Mutating a nanobody against a PqqD family protein

The target is an HPr-rel-A system PqqD family protein from Bacteroidota, possibly a single domain of it: MRIKKNIAISESGFMFNPITGESFTVNPIGTEILQMINDGFESDQIIEAICNKYQVDQHTFDKDLTDFTGMLDHHHLSQHHDKEEA

The starting nanobody, numbered sequentially along its chain: QVQLQESGGGLVQAGESLRLSCAASGGTSSIDIMGWFRQAPGKEREFVASIKNVFGMIYAMDFVKGRFTISRDNSKNTLYLQMNSLKPEDTAVYYCAASRRRYLTKDEEDYDYWGQGTQVTVSS

Predicted starting complex, target first:
């Protein structure tokens, strides 16, 4: 999964889709996750890094990460490896 | 059963501010998505904003950006809507809602629990 190149992302957690005109905000942890996604981290790497740093329950965070990436897809902010065209 | 009770509505002058509250009770630990809708006289209910507790993710309609702020106090199990620079067109009954869905949504059909509403009237 990657964030689409046309999505503007600020360091303060603001995201803007210029095609839809929609914007979203996330907290600092959400911003770190977005950076890891753009750096090519897989879900298990993100879970390990965040759970170690913030001492959150791994089962709960896995569900939360799935919800977060689902929101990105639902609002057309991300693209999947499986959906990439040659 | 999850129960939602809005408060803080009233009559205000245009340009003033008002803060709505929504107290949640009754098994709320499984509810991560809460939001505000509003219904003006003679109009359909419309989505205002919603918040997902995890990562503080907020989805809000353009007409509220810069004027309304949604927030949640987890220690009090309370949802807030801070409304600044109020206009007569903001006059409506404001509803608190909660959803069992995993994703933020603007669709009222996805919200399972509703408060009774609080009237906000903005005079010119």
């Amino acid at each position: 999964m990657r964030i689409k190149k046309n999505i503007a992302i600020s360091e303060s957690g603001f995201m803007f889709n210029p095609i839809t005109g929609e914007s979203f905000t996330v907290n600092p942890i959400g911003t770190e996750i977005l950076q890891m996604i753009n750096d090519g981290f897989e879900s298990d790497q993100i879970i390990e890094a965040i759970c170690n740093k913030y001492q959150v329950d791994q089962h709960t965070f896995d569900k939360d990460l799935t919800d977060f990436t689902g929101m990105l897809d639902h609002h057309h902010l991300s693209q999947h490896h499986d959906k990439e065209e040659a | 059963q999850v129960q939602l009770q809005e408060s803080g509505g009233g009559l205000v002058q245009a340009g003033e501010s008002l803060r709505l509250s929504c107290a949640a009770s009754g098994g709320t630990s499984s509810i991560d998505i809460m939001g505000w809708f509003r219904q003006a006289p003679g109009k359909e209910r419309e989505f205002v904003a919603s918040i997902k507790n995890v990562f503080g993710m907020i989805y809000a309609m353009d007409f509220v950006k810069g004027r309304f702020t949604i927030s949640r106090d987890n220690s009090k199990n309370t949802l807030y809507l801070q409304m600044n620079s109020l206009k007569p067109e903001d006059t409506a009954v404001y509803y608190c809602a909660a959803s069992r869905r995993r994703y933020l949504t603007k669709d009222e059909e996805d919200y399972d629990y509703w408060g009774q509403g609080t009237q906000v009237t903005v005079s010119s």

All structures and binding effects described here were computed, and none was measured.

The first variant was I58T in the nanobody's CDR2, where isoleucine made a backbone-to-backbone hydrogen bond with the target's T25. It was predicted to improve binding greatly and became the working design. Threonine kept that bond and added others to the side chain and backbone of T25, while the nanobody's V54 and F55 gained nonpolar contacts. A small hydroxyl-bearing residue probably suits this spot because it reinforces the pairing with the target's strand.

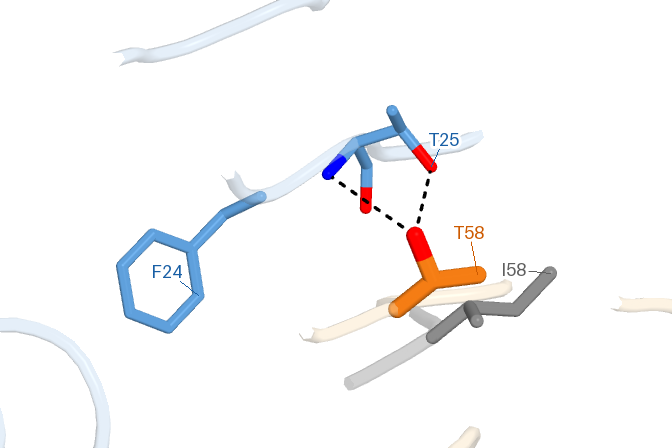
I58T beside target F24 and T25, with the old side chain gray, the new one orange and the target's residues blue. Only one of the repeated predictions is pictured each time, with dashes for its possible hydrogen bonds; the text counts only contacts that most of the models share.

F55T/Y59K/Y103L replaced three aromatic residues. F55 hydrogen-bonded through its backbone to target N27 and lay among helix residues including I29, I33, F61 and F68. Y59 hydrogen-bonded to target E22 and touched F24 and H75, while Y103 in CDR3 rested on target G70, M71 and H74. The variant came out far behind in the prediction, with no reliable bound arrangement. Losing so much packing surface is a plausible cause, though no single mutation can be blamed.

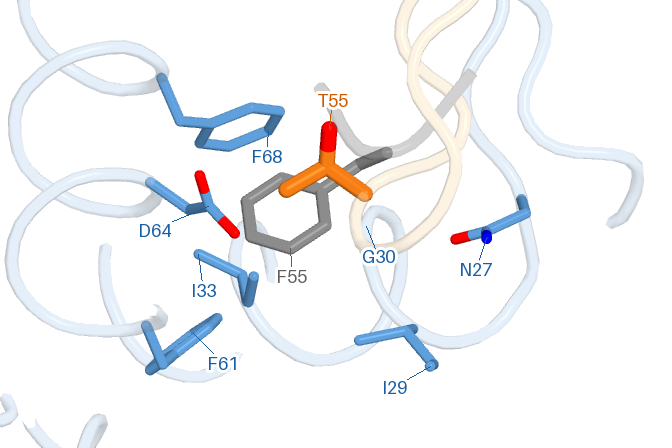
F55T with target N27, I29, I33, F61 and F68.

Y103L was then tried alone, removing the ring that lay on target G70, M71 and H74. It was predicted to weaken binding. Leucine reached the same three residues, but the nanobody's V54 lost touch with target F68 and M71. A flat ring may cover the helix surface around a glycine better than a branched side chain does.

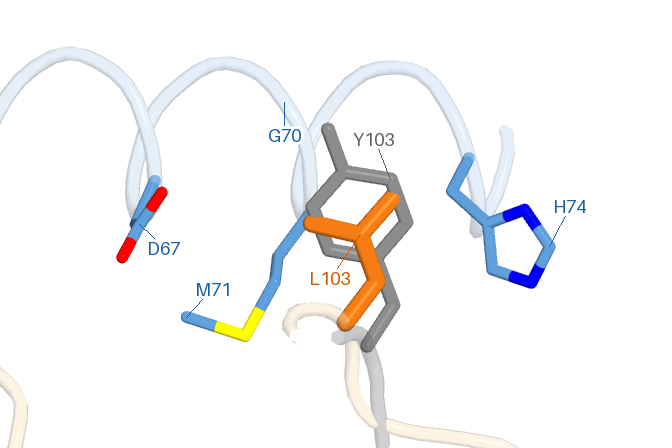
Y103L with target D67, G70, M71 and H74.

F55L/G56D/M57F altered three consecutive CDR2 residues. F55 sat against the target's helices, G56 only grazed target T25, V26 and N27, and M57 was nestled against target F24, V26, F68 and M71. Predicted binding was about the same, and the variant was set aside. L55 gave up target F61, D64 and L65, D56 met N27, and F57 added L72 to the methionine's partners. Gains and losses may have cancelled.

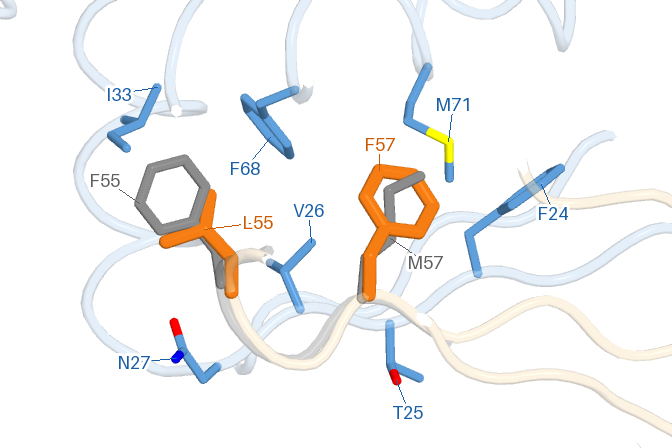
F55L and M57F with target F24, V26, N27, I33, F68 and M71.

G56D by itself changed only the glycine skimming target T25, V26 and N27. It was predicted to strengthen binding and joined the working design. The contacts do not explain why: aspartate hardly touched those residues either, and the nanobody's F55 lost its contact with target L65.

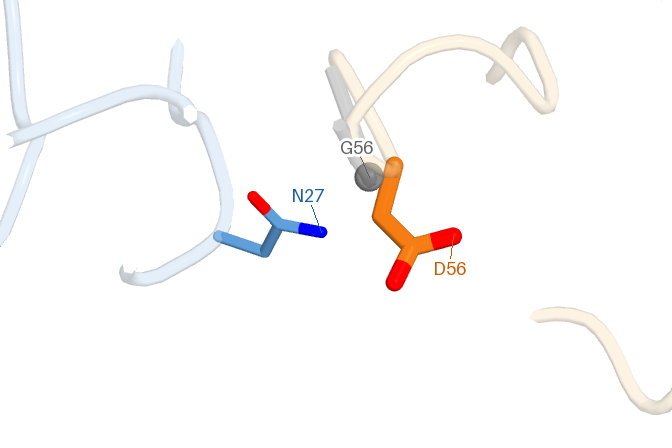
G56D near target N27.

N53D changed a CDR2 residue that had no stable contact with the target. The prediction was essentially unchanged, and the mutation was not kept. Aspartate found no partner either, which probably explains why the added charge mattered so little.

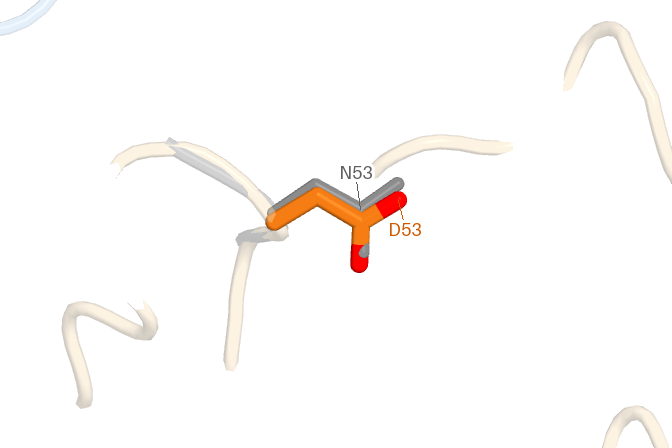
N53D, with no target residue close enough to be drawn.

D32Q/V54T/R101Y spanned all three CDRs. D32 sat near the like-charged D67 of the target, V54 touched target D64 and M71, and R101 made no lasting contact. This variant came out level with the working design in the prediction and was not adopted. Q32 removed the charge pairing, T54 added contacts with target D67 and F68 and a hydrogen bond to D67, and Y101 leaned on target H74. These changes looked favorable but brought no net gain.

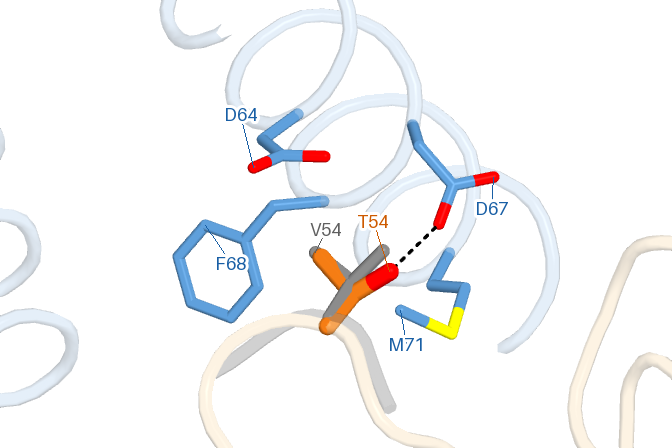
V54T with target D64, D67, F68 and M71.

D32Q/V54T/D110L again replaced the aspartate near target D67 and the valine on target D64 and M71, this time along with a CDR3 aspartate that had no steady partner. Predicted binding hardly moved, so the working design stayed. T54 again hydrogen-bonded to target D67, while Q32 and L110 made no lasting contacts. Relieving the apparent repulsion at position 32 had now twice failed to pay off in combination.

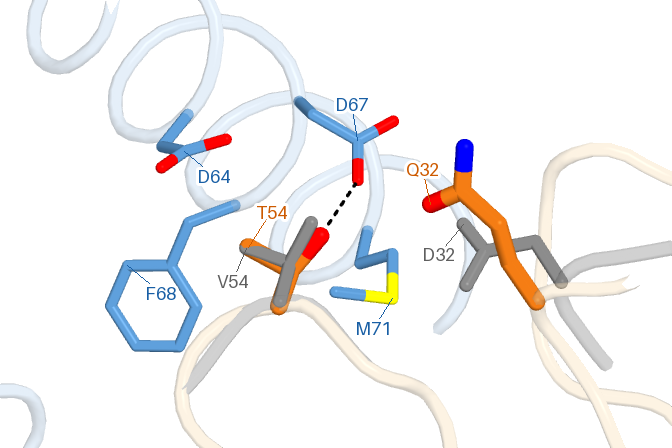
V54T and D32Q with target D64, D67, F68 and M71.

R101Y alone swapped out the CDR3 arginine that had no regular hold on the target. It made no appreciable difference to the prediction and was left out. The tyrosine only brushed target H74, probably too lightly to matter.

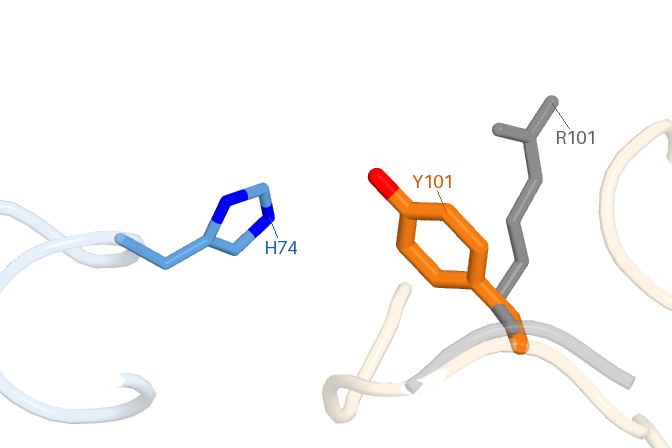
R101Y near target H74.

K52R/V54Y/Y103W enlarged three residues facing one target helix. K52 formed a salt bridge with target D67 and touched M71, V54 met D64 and M71, and Y103 covered G70, M71 and H74. The combination was predicted to impair binding severely, and no dependable complex emerged. Crowding against the helix is a reasonable guess, but the three effects cannot be separated.

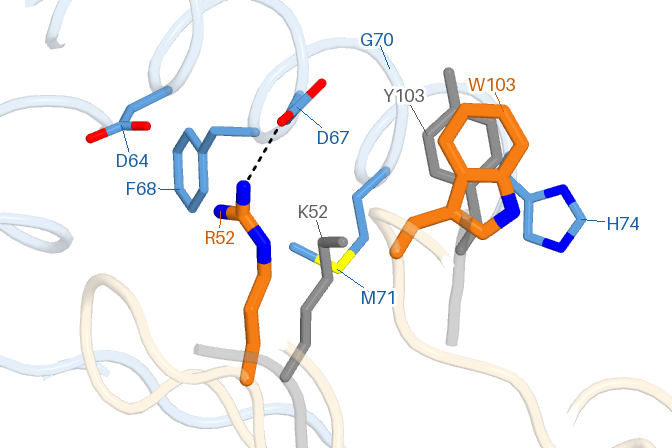
Y103W and K52R with target D64, D67, G70, M71 and H74.

V54K/F55T/R102T changed the valine on target D64 and M71, the phenylalanine among the target's helices, and a CDR3 arginine salt-bridged to target D67. It fell far behind in the prediction, again without a trustworthy placement on the target. Both variants containing F55T had fared this way, which casts suspicion on a small polar residue in that largely hydrophobic spot, although each carried two other mutations.

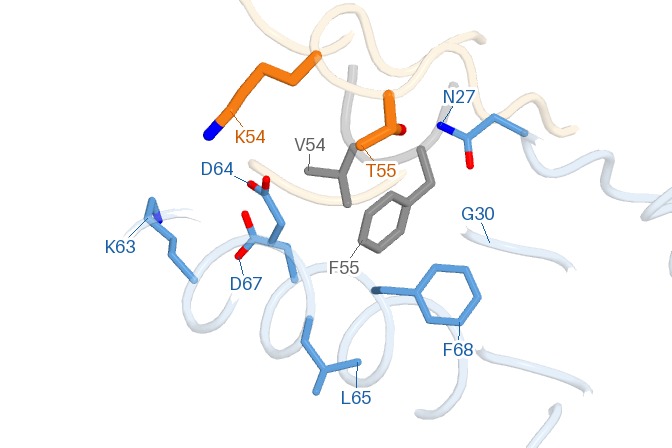
F55T and V54K with target N27, D64, L65, D67 and F68.

K52S shortened the lysine that paired with target D67 and touched M71. Predicted binding held steady, and the lysine was retained. Serine still met target M71 but lost the salt bridge, while in CDR3, Y103 lost target G70 and M71 and L104 gained H75. The lysine's bridge appears dispensable, perhaps because the nanobody's R102 could also pair with that aspartate.

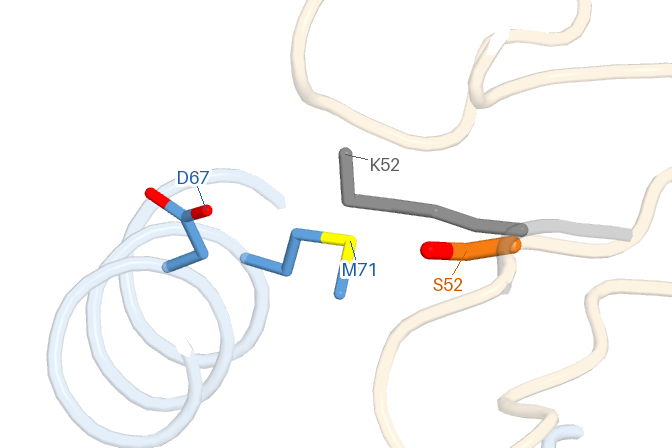
K52S with target D67 and M71.

V54T/R101Y/D110L regrouped earlier mutations, replacing the valine on target D64 and M71 and two CDR3 residues without stable contacts. It came out ahead in the prediction, and all three entered the working design. T54 touched target D64, D67, F68 and M71 and hydrogen-bonded to D67, whereas Y101 grazed H74 and L110 had no steady partner. Elsewhere, the nanobody's D56 settled on target N27 and its M61 on target E22. Threonine made the most visible addition, but it had bonded the same way in two neutral variants, both carrying D32Q, so the credit belongs to the combination.

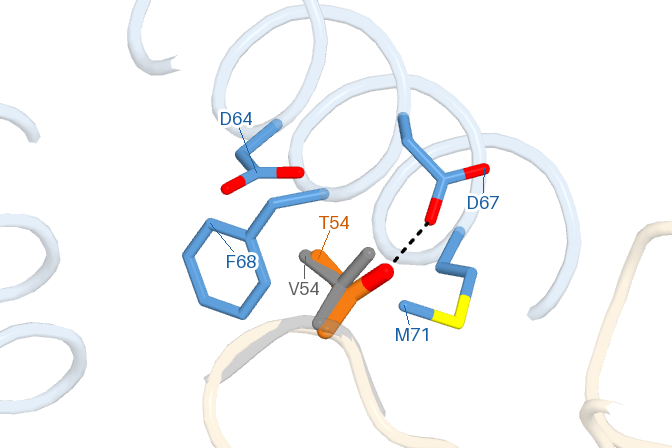
V54T with target D64, D67, F68 and M71.

T54S removed a methyl group from the threonine that contacted target D64, D67, F68 and M71. This was predicted to impair binding. Serine kept only a faint contact with D64 and lost the hydrogen bond to D67 despite having a hydroxyl. The methyl probably both supplies packing and holds the hydroxyl in position.

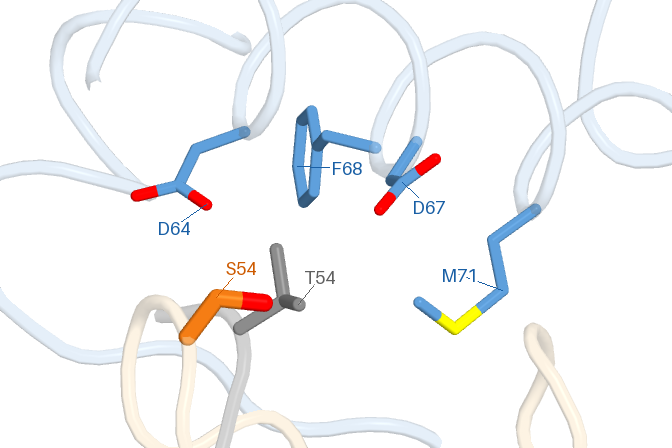
T54S with target D64, D67, F68 and M71.

F55I replaced the residue that bonded to the backbone of target N27 and lay against I29, G30, I33, F61, D64 and F68. The prediction showed little change, and phenylalanine stayed. Isoleucine retained only target D64, and the neighboring T54 lost its hydrogen bond to target D67. The contacts do not account for such tolerance, but the result suggests that the ring itself is not essential.

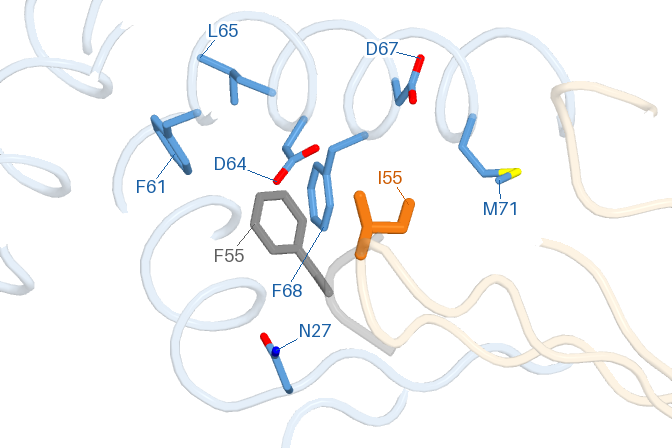
F55I with target N27, F61, D64, L65 and F68.

D56Q exchanged the aspartate resting on target N27 for a longer, neutral residue. It was predicted neither to strengthen nor to weaken binding, and was not carried forward. Glutamine made only glancing contact with target T25, V26 and N27. The earlier benefit of replacing glycine therefore seems not to depend on a negative charge.

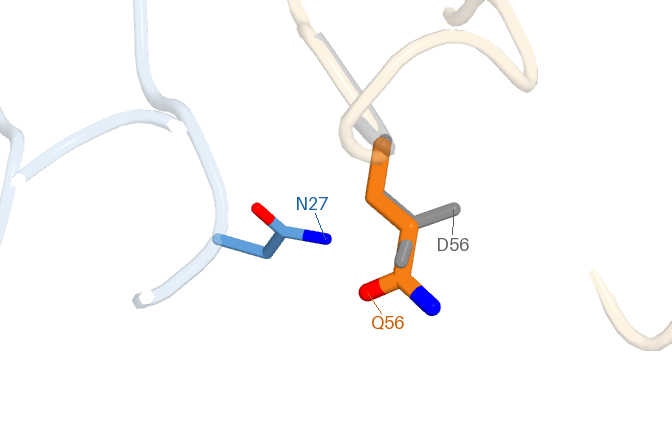
D56Q near target N27.

L104K put a charge at a CDR3 position where leucine touched target M71 and its backbone hydrogen-bonded to H75. The variant came out behind in the prediction. Lysine lay on target H74 instead, and the nanobody's framework residues A60, M61 and D62 lost interactions with target S23, E22 and G21, respectively. Giving up the hydrophobic contact may have shifted the nanobody enough to loosen its pairing with the strand.

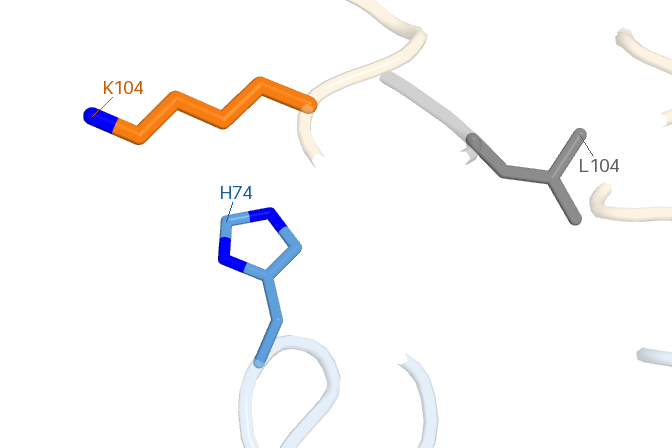
L104K near target H74, with the old binder laid onto the new pose.

The best design overall carried V54T/G56D/I58T/R101Y/D110L and was predicted to bind far better than the starting nanobody, with a confidently modelled interface.

Its sequence: QVQLQESGGGLVQAGESLRLSCAASGGTSSIDIMGWFRQAPGKEREFVASIKNTFDMTYAMDFVKGRFTISRDNSKNTLYLQMNSLKPEDTAVYYCAASRYRYLTKDEELYDYWGQGTQVTVSS

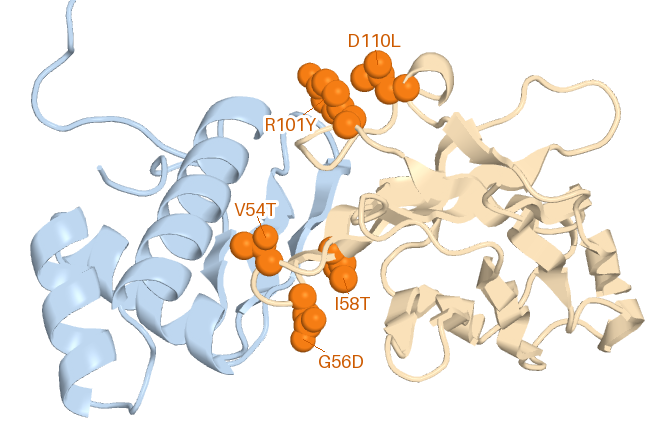
The whole final complex, with the target pale blue, the nanobody pale orange and the side chains that differ from the start as orange spheres.

For this target, the predictions favor a binder that pairs with the strand from G21 to T25 and covers the neighboring helices. Along the strand, the nanobody's T58, A60 and D62 supply backbone hydrogen bonds, while Y59 and K106 engage target E22. Threonine at 58, with its extra bonds to target T25, gave the largest predicted gain. At nanobody position 56, aspartate is favored over glycine, and glutamine does about as well.

Against the helices, the predictions favor sizeable hydrophobic residues at nanobody positions 55 and 57, tyrosine at 103 and leucine at 104, the last three all meeting target M71. Position 54 suits threonine, which can pack and also hydrogen-bond to target D67. The nanobody's K52 and R102 form salt bridges with that aspartate, though the lysine seems optional. Y101 and L110 contribute little direct contact and helped only as part of a combination.

The predictions argue against serine at nanobody position 54, leucine at 103 and lysine at 104. They also disfavor, without singling out one mutation, stripping several aromatics at once, enlarging 52, 54 and 103 together, or combining lysine at 54 with threonines at 55 and 102.